Designing a nanobody against a putative endonuclease from Thorsellia anophelis

The chemical problem at this site is that greasy and polar groups sit side by side. A strand offers hydrophobic side chains along with backbone groups that can hydrogen bond, and a nearby helix adds leucine and isoleucine, with acidic and basic residues scattered around both. A binder has to cover the nonpolar surface without burying polar groups that have no partner.

The target is a putative endonuclease from Thorsellia anophelis: MIIINDSTSNPITNTDWCLYMIEDRYESIYTGITNNLTKRFLAHQKGKGAKALRGKSPLRIVYVLTELTHKKAAQLEYKIKQLPRAQKLKIILGEFNPLELI

The starting binder is a 121-residue nanobody (VHH): QVQLVESGGGLVQAGGSLRLSCAASGFTGDNYREAWYRQAPGKEREWVAAISTFSGVTRYADSVKGRFTISRDNAKNTVYLQMNSLKPEDTAVYYCNVNPLSSSTSGEKYWGQGTQVTVSA

The predicted pose of the binder on its target:
């Protein structure tokens, strides 16, 4: 279930950013942020996104955290990129709330 | 209205197998994590296994790796826990849990009522 706040999805909080994680063919986990996940993921799939994902298809999104401000998304991205794989998996499976990192 | 109903528990001898089911209803969307937890008498509830409905990524507690398998039937909106090589220490009430994956403060954890698993020596 994706939870969308009807009354605050757009204007007051500017929370149209998400943090996402992608698993590549080697089962490595890439972390990124965007305000348009559909467009960004398509770019990654076409090899026009992050260099780290180039040539590593198939790609799949394994985690999305929505309703972030750009500032929070950037802070989370920085912290999560430093984590070992085991802790990234805890985030992916809801065992650890990544907002506690910021 | 979200509901989670566990089934498939029972009494089994050590070394045996059980398959737990968690049927979910009332969910909208497809970006959440489903998990199994268990609580043995006198102990705190502990996580057992999880699966993302979005990606199918799975993870297991060390104590059950290689013995338990979590899976999902999207058509039935049902998550399963296949439990093999059961041990007496697996005796517990097993709970299904669903967490929506969102940036908002999490108050939207949903729990089933539990199903008893008893493993006799």
């Amino acid at each position: 279930m994706i939870i969308i706040n009807d009354s605050t999805s757009n204007p007051i909080t500017n929370t149209d950013w998400c943090l996402y994680m992608i698993e590549d063919r080697y089962e490595s986990i890439y972390t990124g942020i965007t305000n348009n996940l559909t467009k960004r993921f398509l770019a990654h799939q076409k090899g026009k996104g992050a260099k780290a994902l180039r040539g590593k298809s198939p790609l799949r999104i394994v985690y999305v955290l929505t309703e972030l401000t750009h500032k929070k998304a950037a802070q989370l991205e920085y912290k999560i990129k430093q984590l070992p794989r085991a802790q990234k998996l805890k985030i992916i499976l809801g065992e650890f709330n990544p907002l506690e990192l910021i | 209205q979200v509901q989670l109903v566990e089934s498939g528990g029972g009494l089994v001898q050590a070394g045996g197998s059980l398959r737990l089911s968690c049927a979910a209803s009332g969910f909208t969307g497809d970006n959440y994590r489903e998990a199994w937890y268990r609580q043995a008498p006198g102990k705190e509830r502990e996580w057992v296994a999880a699966i993302s409905t979005f990606s199918g990524v799975t993870r297991y507690a060390d104590s059950v790796k290689g013995r338990f398998t979590i899976s999902r039937d999207n058509a039935k909106n049902t998550v399963y826990l296949q439990m093999n090589s059961l041990k007496p220490e697996d005796t517990a009430v097993y709970y299904c849990n669903v967490n929506p994956l969102s940036s908002s403060t999490s108050g939207e954890k949903y729990w089933g009522q539990g199903t008893q698993v008893t493993v006799s020596a």

All structures and binding effects here are computed predictions, not measurements. Numbering is sequential along each chain, with no antibody scheme applied. Every edit is to the nanobody, and each mutant is built on and compared with the running best, initially the starting design.

1. Carrying R59H and S104P, the nanobody is predicted to be a weaker binder than the running best. In CDR2, R59 forms a salt bridge with target E95 and lies against target L89, K90 and L93, despite sharing the charge of K90. S104, in CDR3, only grazes target E67. The mutant cannot be placed reliably. Histidine lacks arginine's reach and dependable charge, and proline restricts the loop, so either could be responsible. Both edits are dropped.

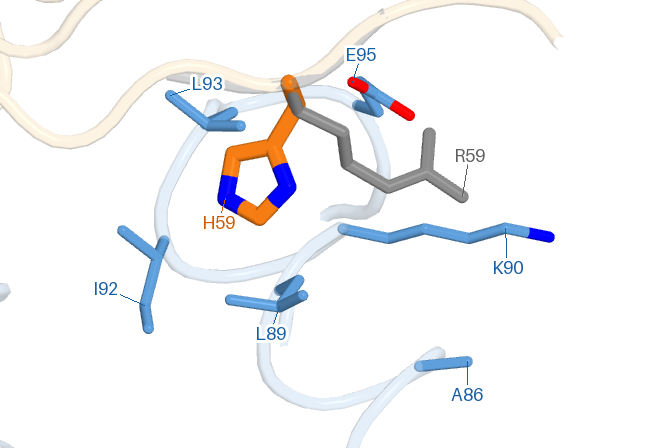
R59H overlaid on the earlier pose near target L89, K90, L93 and E95, with the old side chain in gray, the new one in orange and target residues in blue. In every panel, a dashed line is a polar contact in that particular model; only those that persist from model to model count as bonds in the text.

2. Computationally, the mutant with S55T and N99R binds more favorably than the running best, and it becomes the new running best. The pose shifts. In CDR2, S55 contacts target V62 and hydrogen bonds through its backbone to target R60, whereas T55 rests on target I61. In CDR3, N99 hardly reaches target G94, but the longer R99 hydrogen bonds to that residue's backbone and also touches target N97. Binder S104 gains a hydrogen bond to target E67. Threonine's methyl and arginine's reach are both plausible contributors.

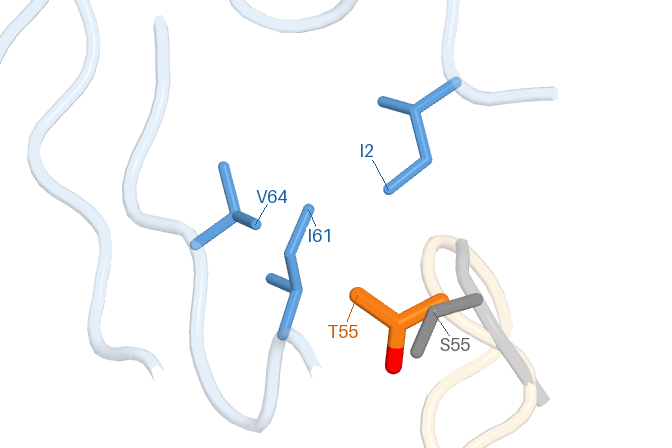
S55T near target I2, I61 and V64, with the old binder laid onto the new pose.

3. Per the model, S106G probably leaves affinity about where it is. This CDR3 serine leans on target L99, while glycine just brushes target N97. That small contact seems to be worth little in this pose, and the edit is not kept.

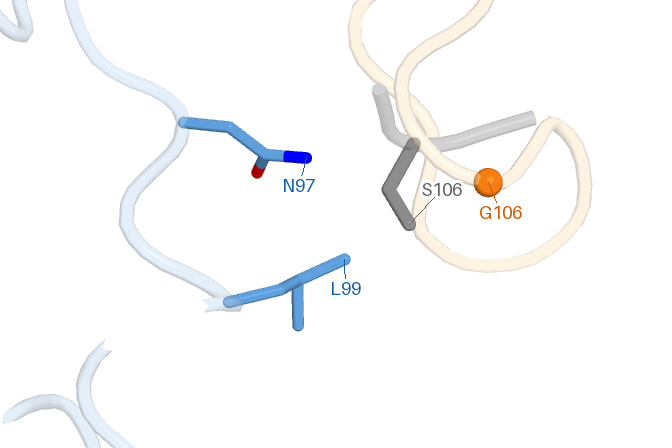
S106G beside target N97 and L99.

4. Benchmarked against the running best, the R33I mutant comes out ahead in predicted binding and replaces it. In CDR1, R33 contacts target L93 and G94 and hydrogen bonds to the L93 backbone. Isoleucine keeps only the packing on L93, but likely suits a leucine neighbor better than a charged group that is costly to strip of water. Elsewhere, framework Y37 gains a hydrogen bond to target E95, binder R59 reaches target I92, and the binder S106 backbone bonds to target N97. Binder S104 loses its bond to target E67.

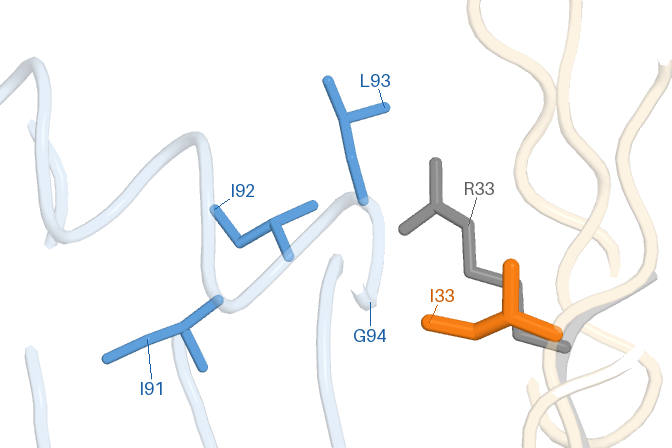
R33I next to target I91, I92, L93 and G94.

5. The S102P mutant is predicted to bind the target far worse, and is discarded. S102 sits against target E67, between CDR3 residues L101 and S103, which both pair their backbones with target T66. With proline, no trustworthy pose emerges. Its ring removes the backbone NH and restricts the chain's angles, which probably distorts this paired stretch.

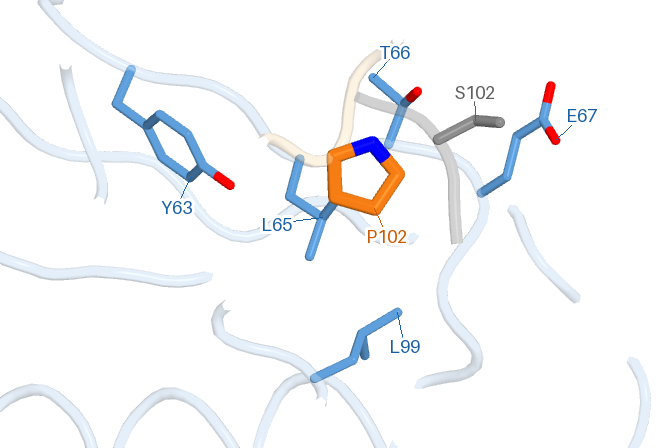
S102P overlaid on the earlier pose near target L65, T66 and E67.

6. With T58S, the nanobody is expected to bind much like the running best. T58, in CDR2, makes only glancing contact with target R60, and serine makes no consistent contact at all. The methyl group apparently does little for the interface, and T58 stays.

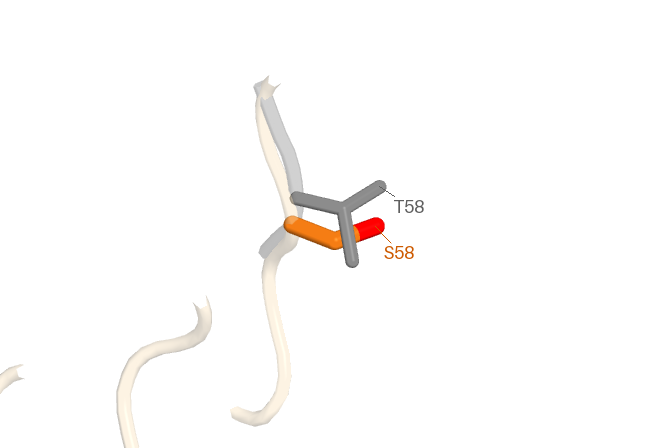
T58S, with no target residue close enough to be drawn.

7. In the calculations, the mutant with L101T and S102G binds less favorably than the running best, so neither edit is kept. L101 lies on target Y63 and makes backbone hydrogen bonds with target T66, while the shorter threonine scarcely reaches target Y63 and V64. The T66 pairing moves from binder positions 101 and 103 to G102 and S104, as though CDR3 has slipped by a residue. Despite new bonds to target E67, binder N31 loses its bond to target V64 and binder R59 leaves target I92. Lost packing, glycine's flexibility or both may be the cause.

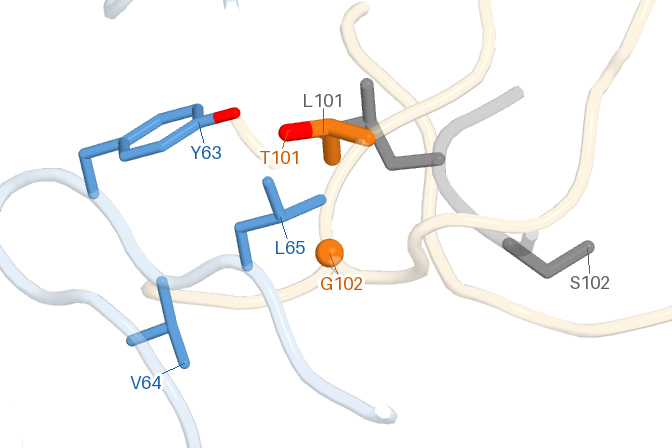
L101T and S102G near target Y63, V64 and L65, with the old binder laid onto the new pose.

8. According to the model, F54D sharply lowers affinity. The ring of F54, in CDR2, rests on target V64, and the aspartate mutant has no dependable pose. A short, charged side chain is poorly suited to covering valine, so the likely cost is lost hydrophobic burial plus a carboxylate in greasy surroundings. F54 stays.

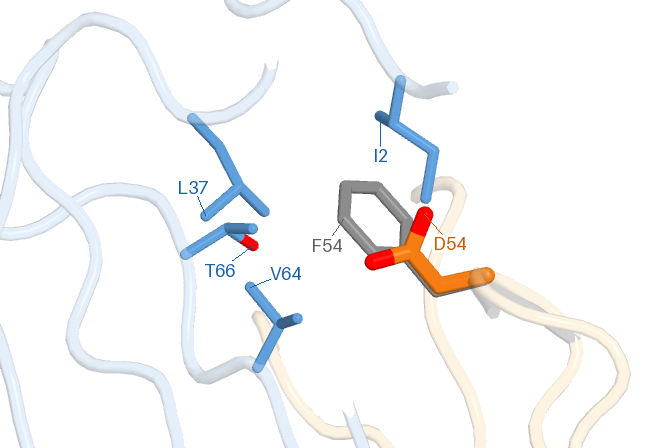
F54D overlaid on the earlier pose among target I2, L37, V64 and T66.

9. Set against the running best, the mutant with L101I and S106L is about level in predicted binding. I101 still contacts target Y63 and adds L65, but lacks leucine's backbone bonds to target T66. L106 trades serine's hydrogen bonds with target N97 for broader packing on target L65, N97, P98 and L99, and binder S104 bonds to target E67. The gains may simply offset the losses. Neither edit is carried forward.

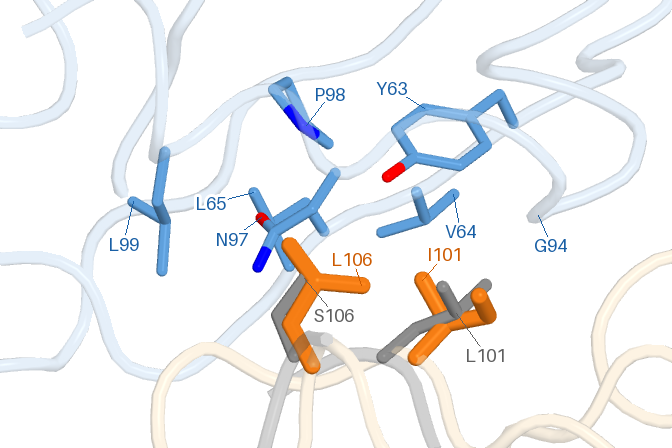
L101I and S106L near target Y63, L65, N97, P98 and L99.

10. The mutant with N31G and I33M probably binds far worse, going by the prediction. In CDR1, N31 hydrogen bonds to target T66 and the backbone of target V64, while I33 sits on target L93. No convincing pose survives the changes. Glycine cannot make the amide's bonds, and methionine is longer and floppier than isoleucine, but this mutant cannot separate those effects. Both are dropped.

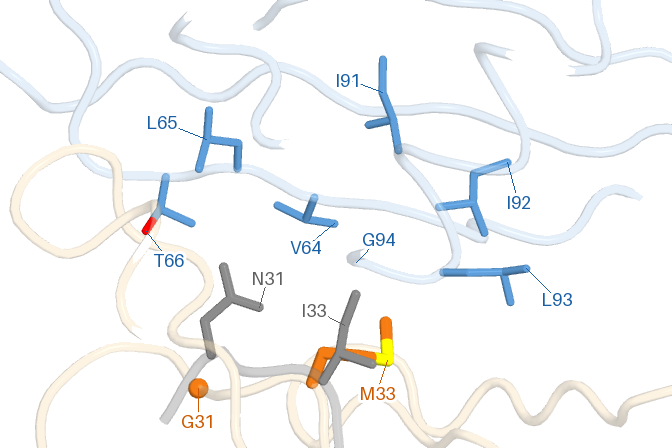
N31G and I33M near target V64, T66 and L93.

11. Carrying L101Q, the nanobody is predicted to be a much stronger binder, and this mutant takes over as the running best. Glutamine keeps leucine's packing on target Y63 and its backbone pairing with target T66, then adds a hydrogen bond to Y63. Binder I33 now touches Y63 too. Tyrosine has both a nonpolar ring and a polar hydroxyl, and glutamine's methylenes and terminal amide seem to serve both.

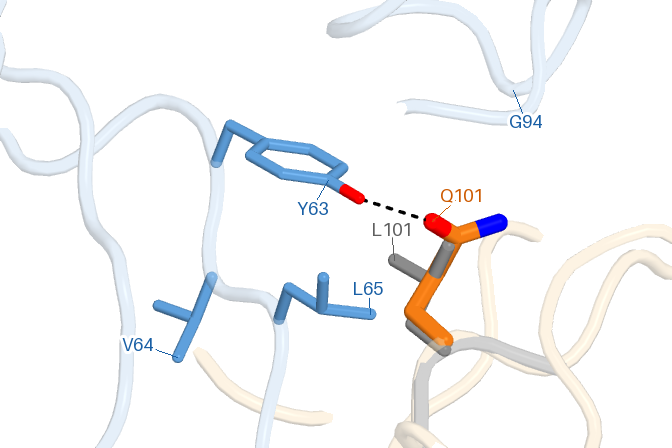
L101Q beside target Y63, V64, L65 and G94.

12. Computationally, the R99P mutant binds far less favorably than the running best. Binder R99 hydrogen bonds to the backbone of target G94 and lies along G94 and E95. Proline leaves the complex without a reliable pose. It cannot reach out or donate a hydrogen bond, and it may also bend the base of CDR3. R99 is retained.

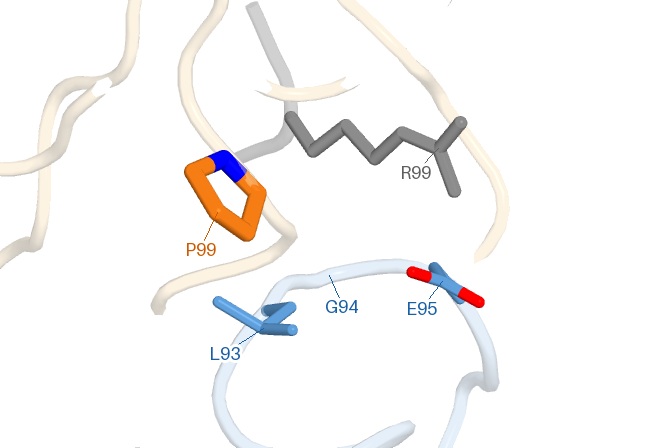
R99P near target L93, G94 and E95.

13. Per the model, S102N makes little difference to affinity and is not kept. Asparagine rests against target E67 just as serine does. Read alongside S102P, this suggests that backbone geometry matters more here than the choice of small polar side chain.

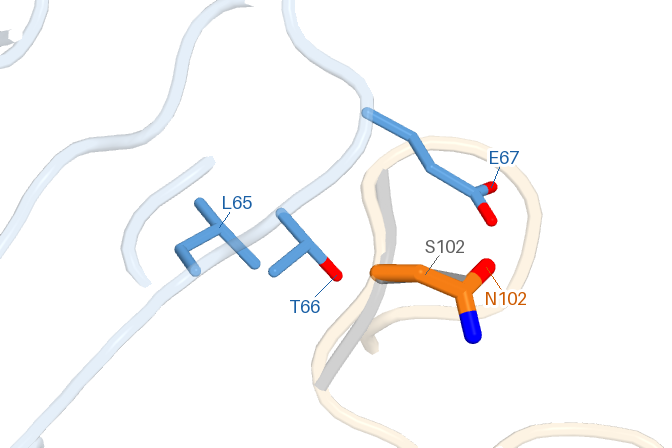
S102N next to target L65, T66 and E67.

14. Compared with the running best, the S52N mutant places higher for predicted binding and is carried forward. S52, in CDR2, has no lasting contact with the target, and asparagine only skims target V62 and Y63. Binder F54 also loses a contact with target T66. These contacts do not explain the gain, although the amide might help shape CDR2.

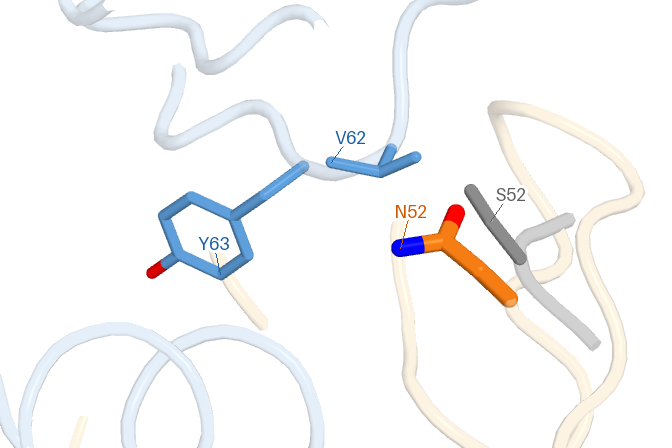
S52N near target V62 and Y63.

15. The V57Y mutant is expected to bind worse, so V57 stays. This CDR2 valine contacts target R60 and V62. Tyrosine keeps both, reaches target I92 and hydrogen bonds to target E23, and binder R59 is no longer close to the like charge of target R60. Binder S104 also bonds to target E67. However, binder N31 loses its bond to target T66, and binder Y37 loses its bond to target E95. The large ring may nudge the nanobody enough to cost more than it adds.

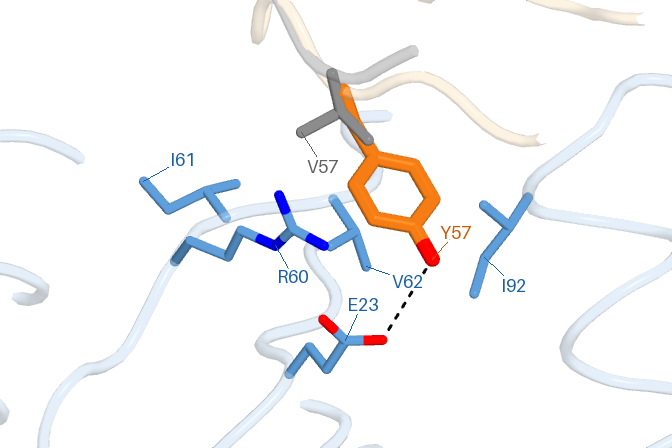
V57Y among target E23, R60, V62 and I92.

16. With S103G, predicted binding is about the same as for the running best, and the edit is not kept. Glycine gives up this CDR3 serine's contacts with target E67 and L68 but preserves the backbone pairing with target T66, while binder S106 picks up target L99. The main chain seems to do most of the work here.

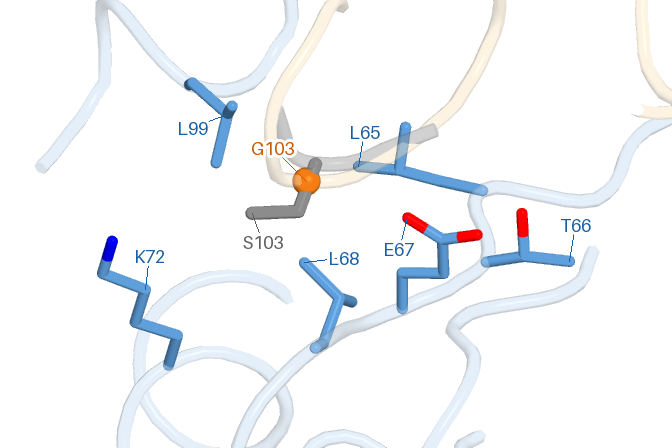
S103G near target T66, E67 and L68.

17. In the calculations, S106G on the current background binds less favorably than the running best and is set aside. S106 now hydrogen bonds to target N97 through both side chain and backbone, whereas glycine barely reaches target N97 and L99. Binder N31 also loses its bond to target T66, although binder S104 gains one to target E67. The same edit is neutral in mutant 3, probably because serine has no bonds to N97 to lose there.

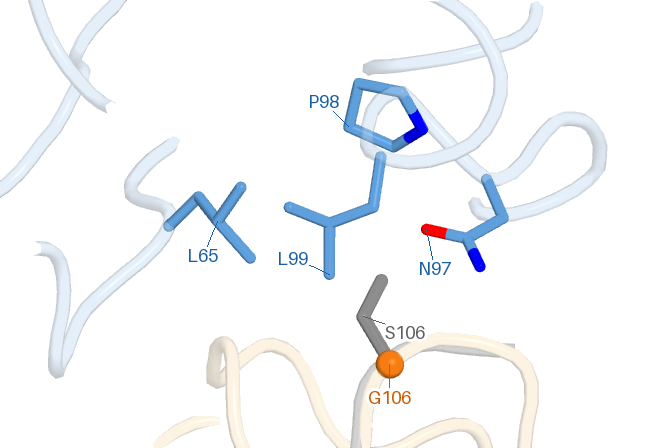
S106G near target L65, N97, P98 and L99.

18. The model predicts that N31I greatly lowers affinity, and it is dropped. Isoleucine packs against target I2 and V64, and binder F54 gains contact with target L37, but asparagine's hydrogen bonds to target T66 and the V64 backbone disappear. Covering those polar groups without partnering them likely costs much more than the extra packing returns.

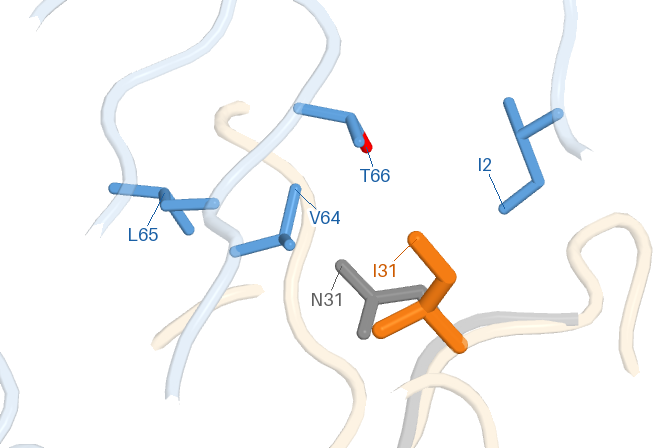
N31I among target I2, V64, L65 and T66.

The best design overall is mutant 14, which carries R33I, S52N, S55T, N99R and L101Q. It is predicted to bind far better than the starting nanobody, and its interface is modelled with confidence.

Its sequence is: QVQLVESGGGLVQAGGSLRLSCAASGFTGDNYIEAWYRQAPGKEREWVAAINTFTGVTRYADSVKGRFTISRDNAKNTVYLQMNSLKPEDTAVYYCNVRPQSSSTSGEKYWGQGTQVTVSA

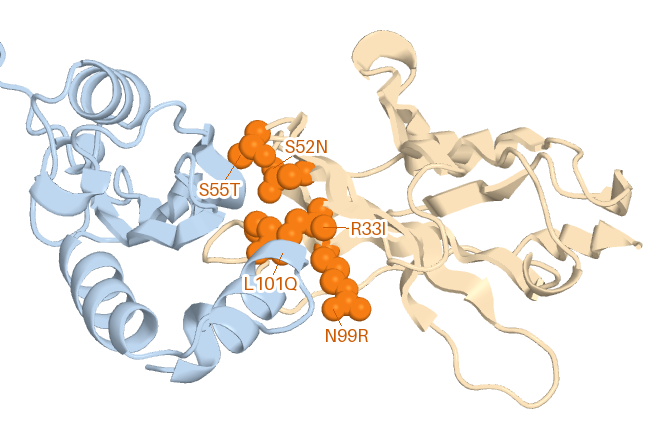
The final complex, with the target in pale blue, the binder in pale orange and the side chains that differ from the start as orange spheres.

So what does this target want? The predictions favor precise hydrogen bonding along its V64 to T66 stretch: an amide at binder position 31, and a CDR3 backbone that pairs with target T66 through positions 101 and 103. At binder 101 they favor glutamine, which both packs against target Y63 and hydrogen bonds to it. Binder positions 102, 103 and 58 tolerate some swaps among small residues.

The nonpolar patches are best met by binder I33 on target L93 and Y63, F54 on target V64, and a compact V57 on target V62, with framework W47 also covering L93. Around them, binder R99 reaches the target G94 backbone, and binder Y37 and S106 hydrogen bond to target E95 and N97 respectively. Binder R59 ends up in a salt bridge with target E23, though its contribution is never isolated. The predictions also favor N52, for unclear reasons, and T55, but only as tested together with R99.

They disfavor proline at binder 99 or 102, aspartate at 54, a bulky ring at 57, isoleucine at 31, and glycine at 106 once serine there bonds to the target. Across these mutants, added contacts tend to pay off in the model when they match the local chemistry and leave the key hydrogen bonds intact.